Reshaping a nanobody against a plant ubiquitin-related modifier 1 homolog

A threonine sits where the last strand of this target, a ubiquitin-related modifier 1 homolog from seed plants, runs out into its tail, offering both a hydroxyl and a methyl group. Beside it lie a hydrophobic stretch of sheet, a basic loop and an acidic loop. The binder is a nanobody, numbered sequentially along its chain. All structures and binding changes here are computed, not measured.

Target sequence: MHLTLEFGGGLELLCQSTKIHSVDVKPKPGEDKLTMRDLLVWVESNLIKERPEMFMKGDSVRPGVLVLINDCDWELCGSLDTELEEKDNVVFISTLHGG

Starting nanobody: QVQLVESGGGSVQAGGSLRLSCAASGSTDNIRMMGWYRQAPGKQRELVAAIIHYDYPHYADFVKGRFTISRDNAKNTVYLQMNSLKPEDTAVYYCKAETVDEYDPDIVTNYWGQGTQVTVSS

Predicted structure:
């Protein structure tokens, strides 16, 4: 499944300062659906090169990370259980200021 | 608590302009994000524009340079300047604010306004 992933608000620093990623993420064997839960596991393993605790808390993103799926706030779409589709655009923006 | 009051909605012909305002009041010191969402009948509420950390704007792709978000920090007010309006921009526009707890950055609270109607006729 081909996706575009965008990182902002400083999260791109965890991914070697690359803001936009064109990726091919495969569903689990025997499944034809990819969820945000599956995507987050893949992102942590494949894109996050340092300090994963700045992006993840438990099995989800930190609460201060804004997640948009095709410009829809994921909290309005099913959060971790949201099913992704081919060519979806997923945006992660930290709203946590190093204050 | 934060209270949000939207204004500036109305009816306009295609190609026209409107400026939405959202004034925040109450405990506004820990607002980290303010933004505009819209919902057309039968559709999901979608992000239009947000301003993060007082000065970092993010726009939905459908905006394509037609809208500009700005914030007056002294008034705790966010604006959405909407130019070149199209009939498909017809929706209820909602203001959103997110606050973060002073001591625990993982405690986030969301506030929504009542919405203001924007109607664009052809």
């Amino acid at each position: 499944m081909h996706l575009t992933l965008e990182f902002g608000g400083g999260l791109e620093l965890l991914c070697q300062s690359t803001k936009i990623h064109s990726v091919d993420v495969k569903p689990k064997p025997g499944e034809d659906k990819l969820t945000m839960r599956d995507l987050l596991v893949w992102v942590e393993s494949n894109l996050i090169k340092e300090r994963p605790e700045m992006f993840m808390k438990g099995d989800s993103v930190r609460p201060g990370v804004l997640v948009l799926i095709n410009d829809c706030d994921w909290e309005l779409c099913g959060s971790l259980d949201t099913e992704l589709e081919e060519k979806d655009n997923v945006v992660f923006i930290s709203t946590l200021h190093g204050g | 608590q934060v209270q949000l009051v939207e204004s500036g909605g109305g009816s306009v012909q295609a190609g026209g302009s409107l400026r939405l305002s959202c004034a925040a009041s109450g405990s506004t010191d820990n607002i980290r994000m303010m933004g505009w969402y819209r919902q057309a009948p039968g559709k999901q509420r979608e992000l239009v524009a947000a301003i993060i950390h007082y000065d970092y704007p993010h726009y939905a792709d459908f905006v394509k340079g037609r809208f500009t978000i700005s914030r007056d920090n002294a008034k705790n007010t966010v604006y959405l300047q909407m130019n070149s309006l199209k009939p498909e921009d017809t929706a209820v526009y909602y203001c959103k604010a997110e606050t973060v707890d002073e001591y625990d950055p993982d405690i986030v609270t969301n506030y929504w306004g009542q919405g203001t109607q924007v109607t664009v006729s052809s």

At the outset, the binder's framework covers the target's acidic loop around Asp71 and Asp73, CDR2 lies over target Ile93 and Thr95, and CDR3 reaches the basic loop. Each round modifies the best design so far, the working design, and substitutions always refer to the binder.

The first round puts Asp106Tyr and Val108Leu into CDR3. Provided both are present, the binder's hold on the target is predicted to loosen. Binder Asp106 starts out forming salt bridges with target Lys57 and Arg62, and both it and Val108 rest against target Pro63. Added bulk and lost charge may suit this loop poorly, but the variant cannot be placed confidently enough to tell.

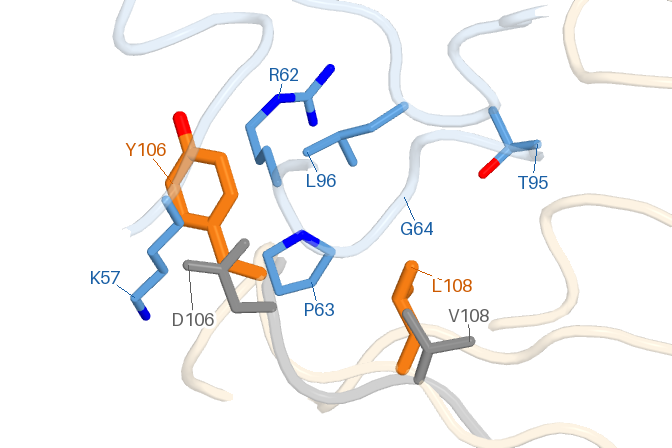
Asp106Tyr and Val108Leu near target Lys57, Arg62 and Pro63, with old side chains gray, new ones orange and target residues blue. Throughout, dashed lines are the polar contacts of just the one model drawn; some don't hold up in repeat predictions, and the text doesn't count them.

Next come His53Leu and His58Leu in CDR2, and what happens to predicted binding is that it goes down. Binder His53 hydrogen-bonds to the backbone of target Thr95 and touches Leu96 and His97, while binder His58 lies on target Ile93. A leucine side chain cannot make that hydrogen bond, though the modelled complex is too uncertain to blame either change.

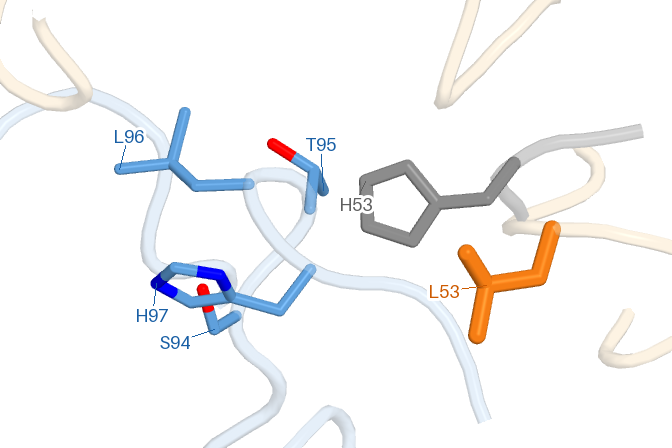
His53Leu beside target Thr95, Leu96 and His97.

The model suggests that Ile52Met with His58Arg leaves affinity lower than before. Both original CDR2 residues lean on target Ile93, with binder Ile52 also meeting target Thr95. Longer, more flexible side chains may fit less neatly, but again no reliable arrangement emerges. The starting sequence remains the working design.

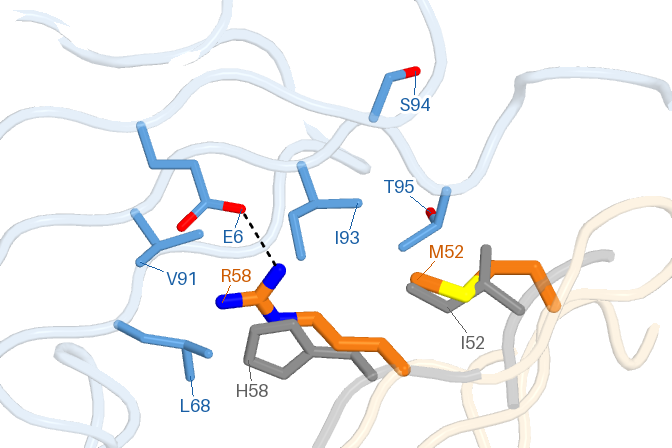
Ile52Met and His58Arg with target Glu6, Val91, Ile93 and Thr95.

The variant carrying Arg32Asn in CDR1 and Pro57Leu in CDR2 is predicted to be a far stronger binder, and becomes the working design. Direct contacts hardly explain this: binder residue 32 only grazes target Thr95 and Leu96 before and after, and residue 57 has no steady partner in either form. Elsewhere, binder Tyr56 now meets target Gly8, and binder Glu98 meets target Thr95. The loops may be settling differently, through either substitution or both.

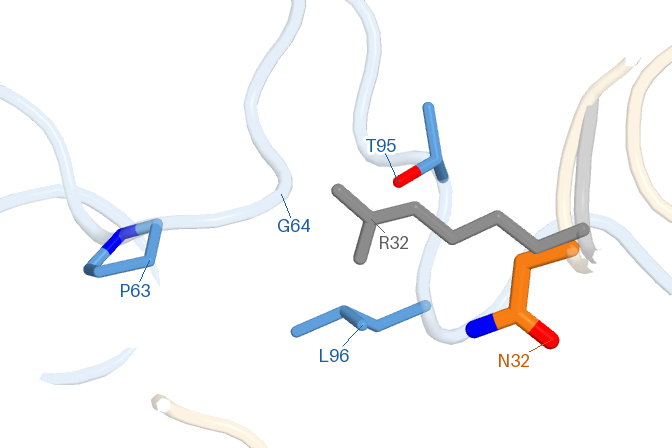
Arg32Asn near target Thr95 and Leu96.

Modeling suggests that, upon Tyr56His and Asn110Phe, the binder loses affinity. Its CDR2 Tyr56 spreads over target Gly8, Gly9 and Ile93, whereas histidine only brushes the last two. In CDR3, Phe110 gives up the asparagine's faint contact with target Glu75. Glycines leave backbone exposed for a broad ring to cover, so the smaller ring is a plausible culprit, though not an isolated one.

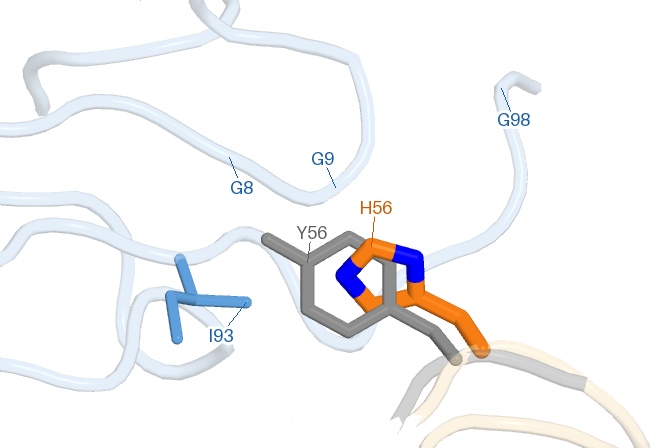
Tyr56His beside target Gly8, Gly9 and Ile93.

Following Lys96Pro and Asp106Thr, the target is expected to be bound far worse than by the working design. Binder Lys96 loses its salt bridge to target Asp73, and Thr106 abandons target Lys57 and Arg62, keeping just a trace of contact with Pro63. Binder Met33 also leaves target Thr95. CDR3 thus gives up two polar anchors at once, and proline may distort its base as well.

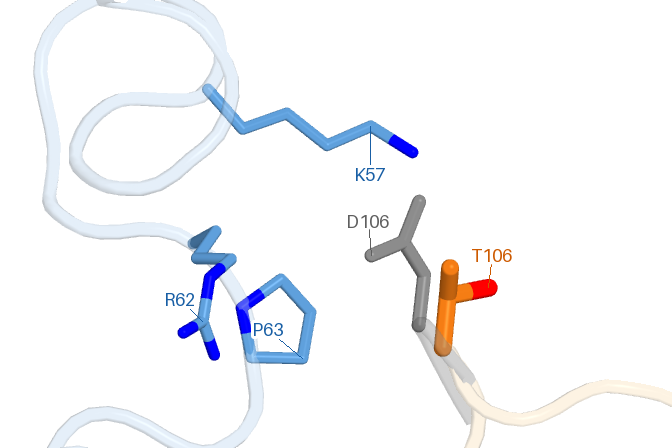
Asp106Thr facing target Lys57, Arg62 and Pro63.

With Asp106Asn alone, the binder's predicted hold stays about the same. The salt bridges disappear, as does the contact with target Pro63, but asparagine still lies against target Lys57 and hydrogen-bonds to Arg62. I infer that the charge is dispensable if a side chain of the same shape keeps a polar link to this loop. The working design retains aspartate.

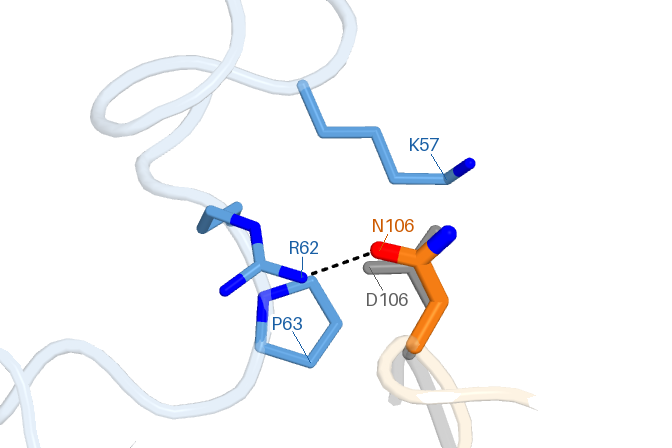
Asp106Asn with target Lys57, Arg62 and Pro63.

With Ile52Val in CDR2, computed binding essentially stays put. Valine touches target Thr95 just as isoleucine does, and binder His58 picks up target Val91. A slightly smaller branched side chain seems adequate here, but brings no advantage and is not carried forward.

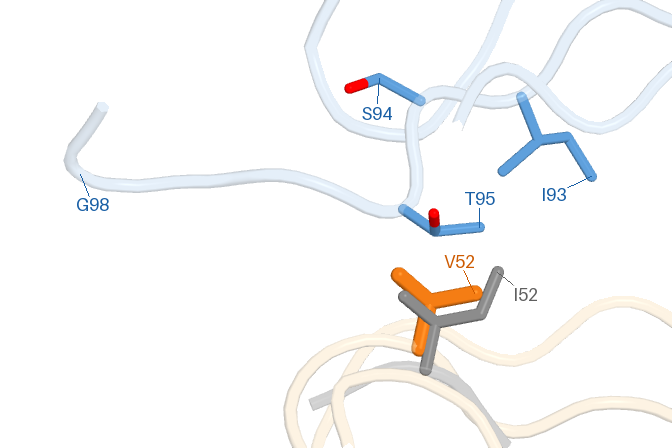
Ile52Val beside target Ile93 and Thr95.

The model suggests that Asp106Ser with Val108Thr lowers affinity. Serine only skims target Lys57 and Pro63, with no salt bridges, and threonine trades the valine's packing for glancing contact with target Pro63 and Gly64. Binder Glu98 also stops packing against target Thr95. Serine is probably too short for the basic loop, and a hydroxyl may suit the proline ring less than a methyl does.

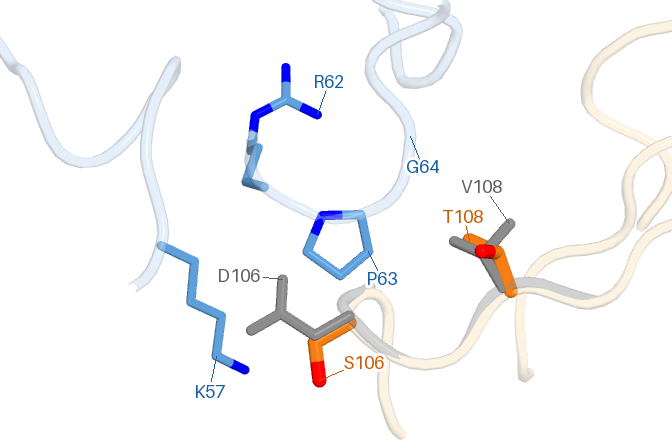
Asp106Ser and Val108Thr near target Lys57, Arg62, Pro63 and Gly64.

The variant with Met33Leu in CDR1 and Glu98Gln in CDR3 is a stronger binder by prediction, and takes over as the working design. Yet its contacts are lighter. Leucine merely grazes target Leu66 and Thr95, where methionine pressed on Thr95, and glutamine keeps the glutamate's hydrogen bond to that threonine without its packing. Perhaps a neutral amide is easier to bury than a carboxylate, but the two substitutions cannot be separated.

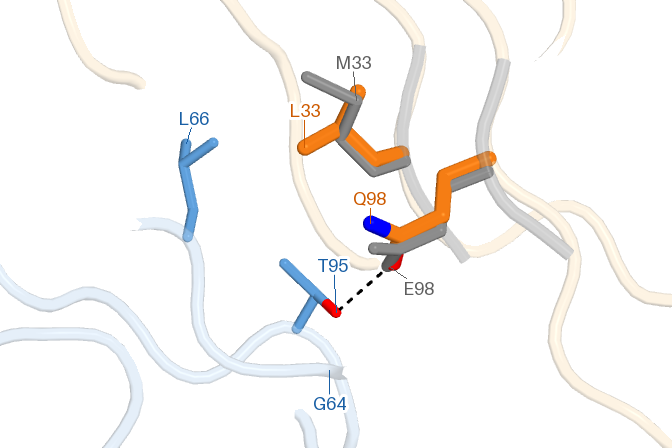
Met33Leu and Glu98Gln with target Leu66 and Thr95.

Upon Ile52Val and Asp106Glu, the binder loses modelled affinity. Valine keeps target Thr95 but misses Ile93, which isoleucine reaches in this background. Glutamate preserves the salt bridge to target Lys57 while losing Arg62 and Pro63, and binder Leu33 closes on target Thr95. Since valine was tolerated earlier, I suspect the glutamate's extra length, although the background has changed since then.

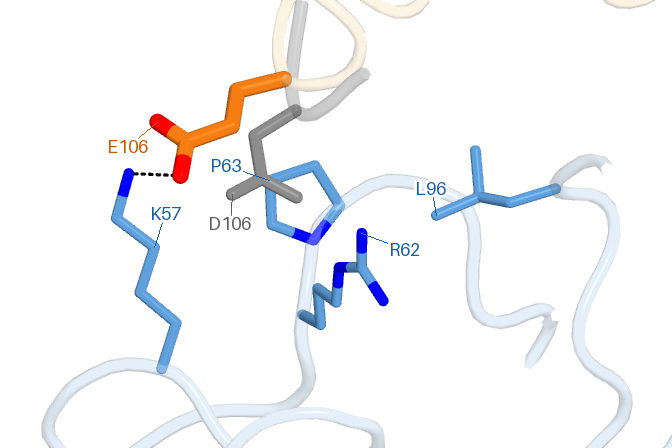
Asp106Glu facing target Lys57, Arg62 and Pro63.

Following Pro105Asp in CDR3, the target is predicted to be bound about as well as before. Proline only brushes target Arg62 and Leu96, whereas aspartate forms a salt bridge with the first and packs against the second. Meanwhile binder His53 loses a hydrogen bond to the backbone of target Leu96. Gain and loss may cancel, and the proline stays.

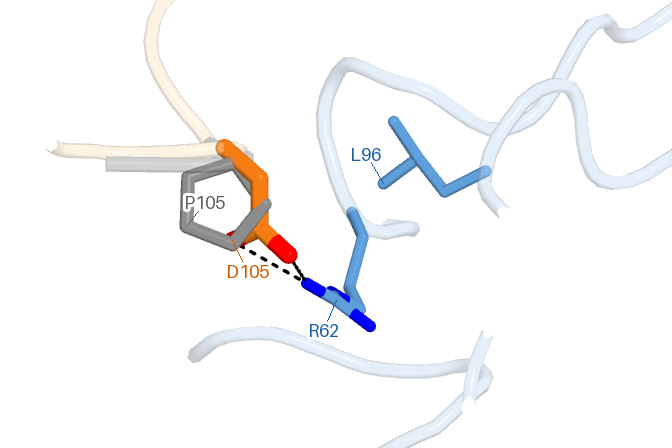
Pro105Asp with target Arg62 and Leu96.

Provided Leu33Val is present in CDR1, the binder's hold is expected to loosen. Valine actually sits more firmly on target Thr95 than leucine, which only skims it and target Leu66. The contacts do not account for the loss, but as this is a single substitution, the preference for leucine over valine is clear.

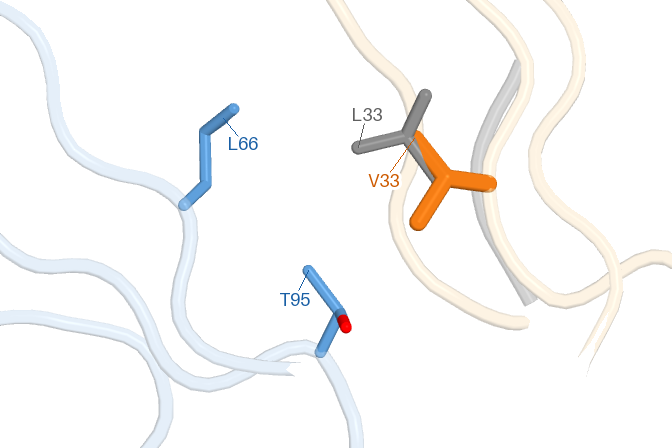
Leu33Val near target Leu66 and Thr95.

With His58Arg and Val100Pro, predicted binding goes down sharply. Arginine keeps the histidine's contacts with target Val91 and Ile93 and adds a salt bridge to Glu6, but proline in CDR3 gives up the valine's packing on target Leu96. Binder Asn32 also loses a hydrogen bond to target Thr95, and binder Asp106 slips off target Pro63. Proline may reshape the loop, though arginine appeared in an earlier unfavorable pair and cannot be cleared.

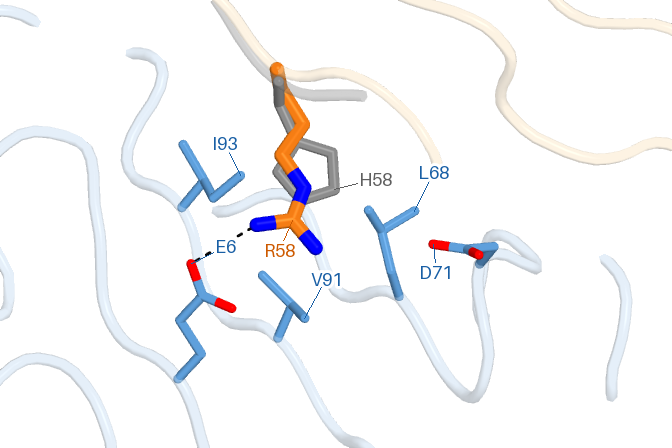
His58Arg with target Glu6, Val91 and Ile93.

The model suggests that Gln98Asn in CDR3 leaves affinity higher than before, and this variant becomes the working design. The shorter amide keeps the hydrogen bond to target Thr95. Binder Leu33 now packs against that threonine, while binder Asn32 loses a hydrogen bond to it. My reading is that asparagine makes the same link with less flexibility and lets its neighbor move in.

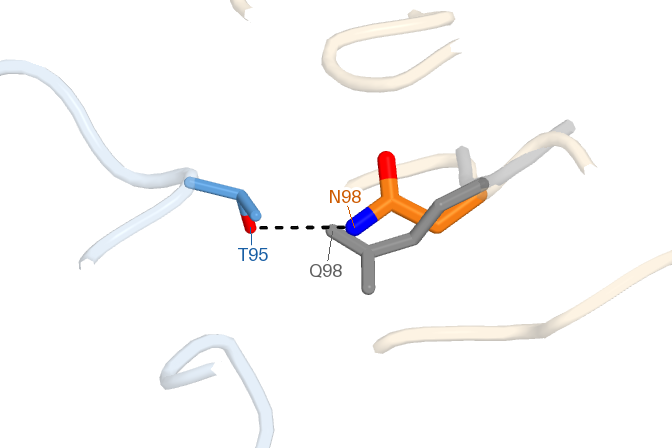
Gln98Asn beside target Thr95.

The Leu33Val and Asp106Tyr variant is predicted to be a far weaker binder than the working design. Valine meets target Thr95 as leucine does, and tyrosine lies across target Lys57, Arg62 and Pro63 but forms no salt bridge. Binder Asn32 comes off target Thr95, while binder Tyr37 adds packing on target Asp73 and binder Asn110 hydrogen-bonds to target Glu75. Valine was already unfavorable alone, and covering the basic loop without a polar link probably adds to the cost.

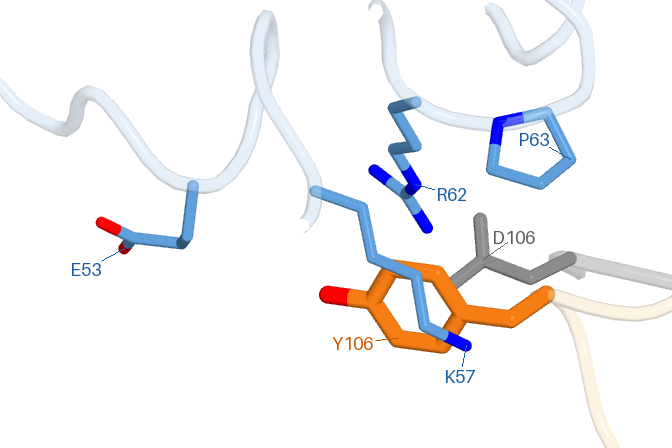
Asp106Tyr with target Lys57, Arg62 and Pro63.

Modeling suggests that, upon Tyr56Arg and Asp106Leu, the binder loses affinity. Arginine hydrogen-bonds to the backbone of target Gly9 but relinquishes Gly8 and Ile93, and leucine keeps only a nonpolar contact with target Arg62. Binder Tyr37 and Val108 gain packing on target Asp73 and Gly64 respectively, while binder Asn32 and Ile52 lose it on target Thr95 and Ile93. Losing either the broad ring or the polar anchor could explain the result.

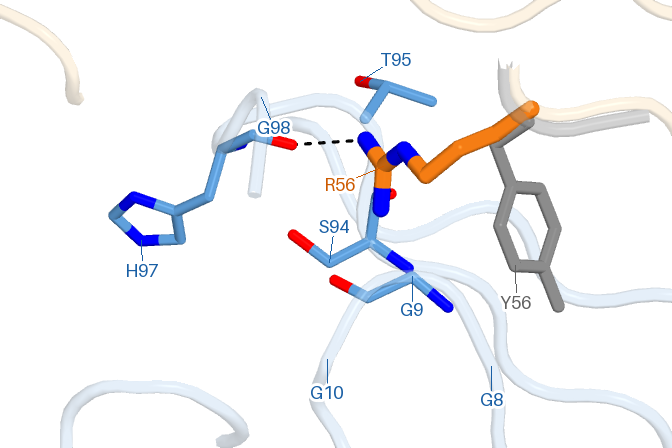
Tyr56Arg near target Gly8 and Gly9.

The best design overall carries Arg32Asn, Met33Leu, Pro57Leu and Glu98Asn, the last reached by way of glutamine. It is predicted to bind far better than the starting nanobody, with a confidently modelled interface.

Final nanobody: QVQLVESGGGSVQAGGSLRLSCAASGSTDNINLMGWYRQAPGKQRELVAAIIHYDYLHYADFVKGRFTISRDNAKNTVYLQMNSLKPEDTAVYYCKANTVDEYDPDIVTNYWGQGTQVTVSS

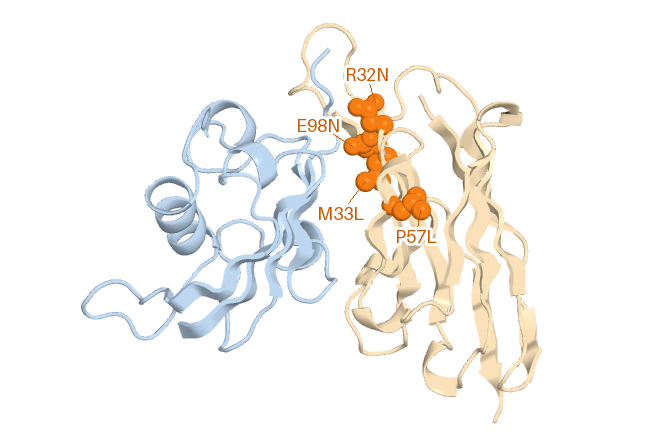
The final complex, with the target pale blue, the binder pale orange and side chains that differ from the start as orange spheres.

The predictions favor a binder that surrounds target Thr95 with compact polar and aliphatic side chains. In the final model, binder Asn32, His53 and Asn98 hydrogen-bond to it, while Leu33 and Ile52 pack against it. Asparagine is preferred to glutamine at binder position 98, and leucine to valine at 33. Binder Leu57 has no steady contact, and its value was never separated from that of Asn32.

On the target's sheet and adjoining glycines, the favored binder residues are a broad ring at 56 and histidine at 58. The target's basic loop appears to want aspartate at binder position 106, or the similarly shaped asparagine, with binder Val108 on target Pro63 and Val100 on target Leu96 nearby. On the acidic side, binder Lys96 and Tyr37 engage target Asp73, and binder Leu47 pairs its backbone with target Asp71, although those framework contacts were never varied.

The predictions discourage shorter, longer or hydrophobic replacements at binder position 106 and prolines at 96 or 100, with the caution that all came paired with other changes. Nor do they reward extra contacts for their own sake: neither newly added salt bridge came with better predicted binding.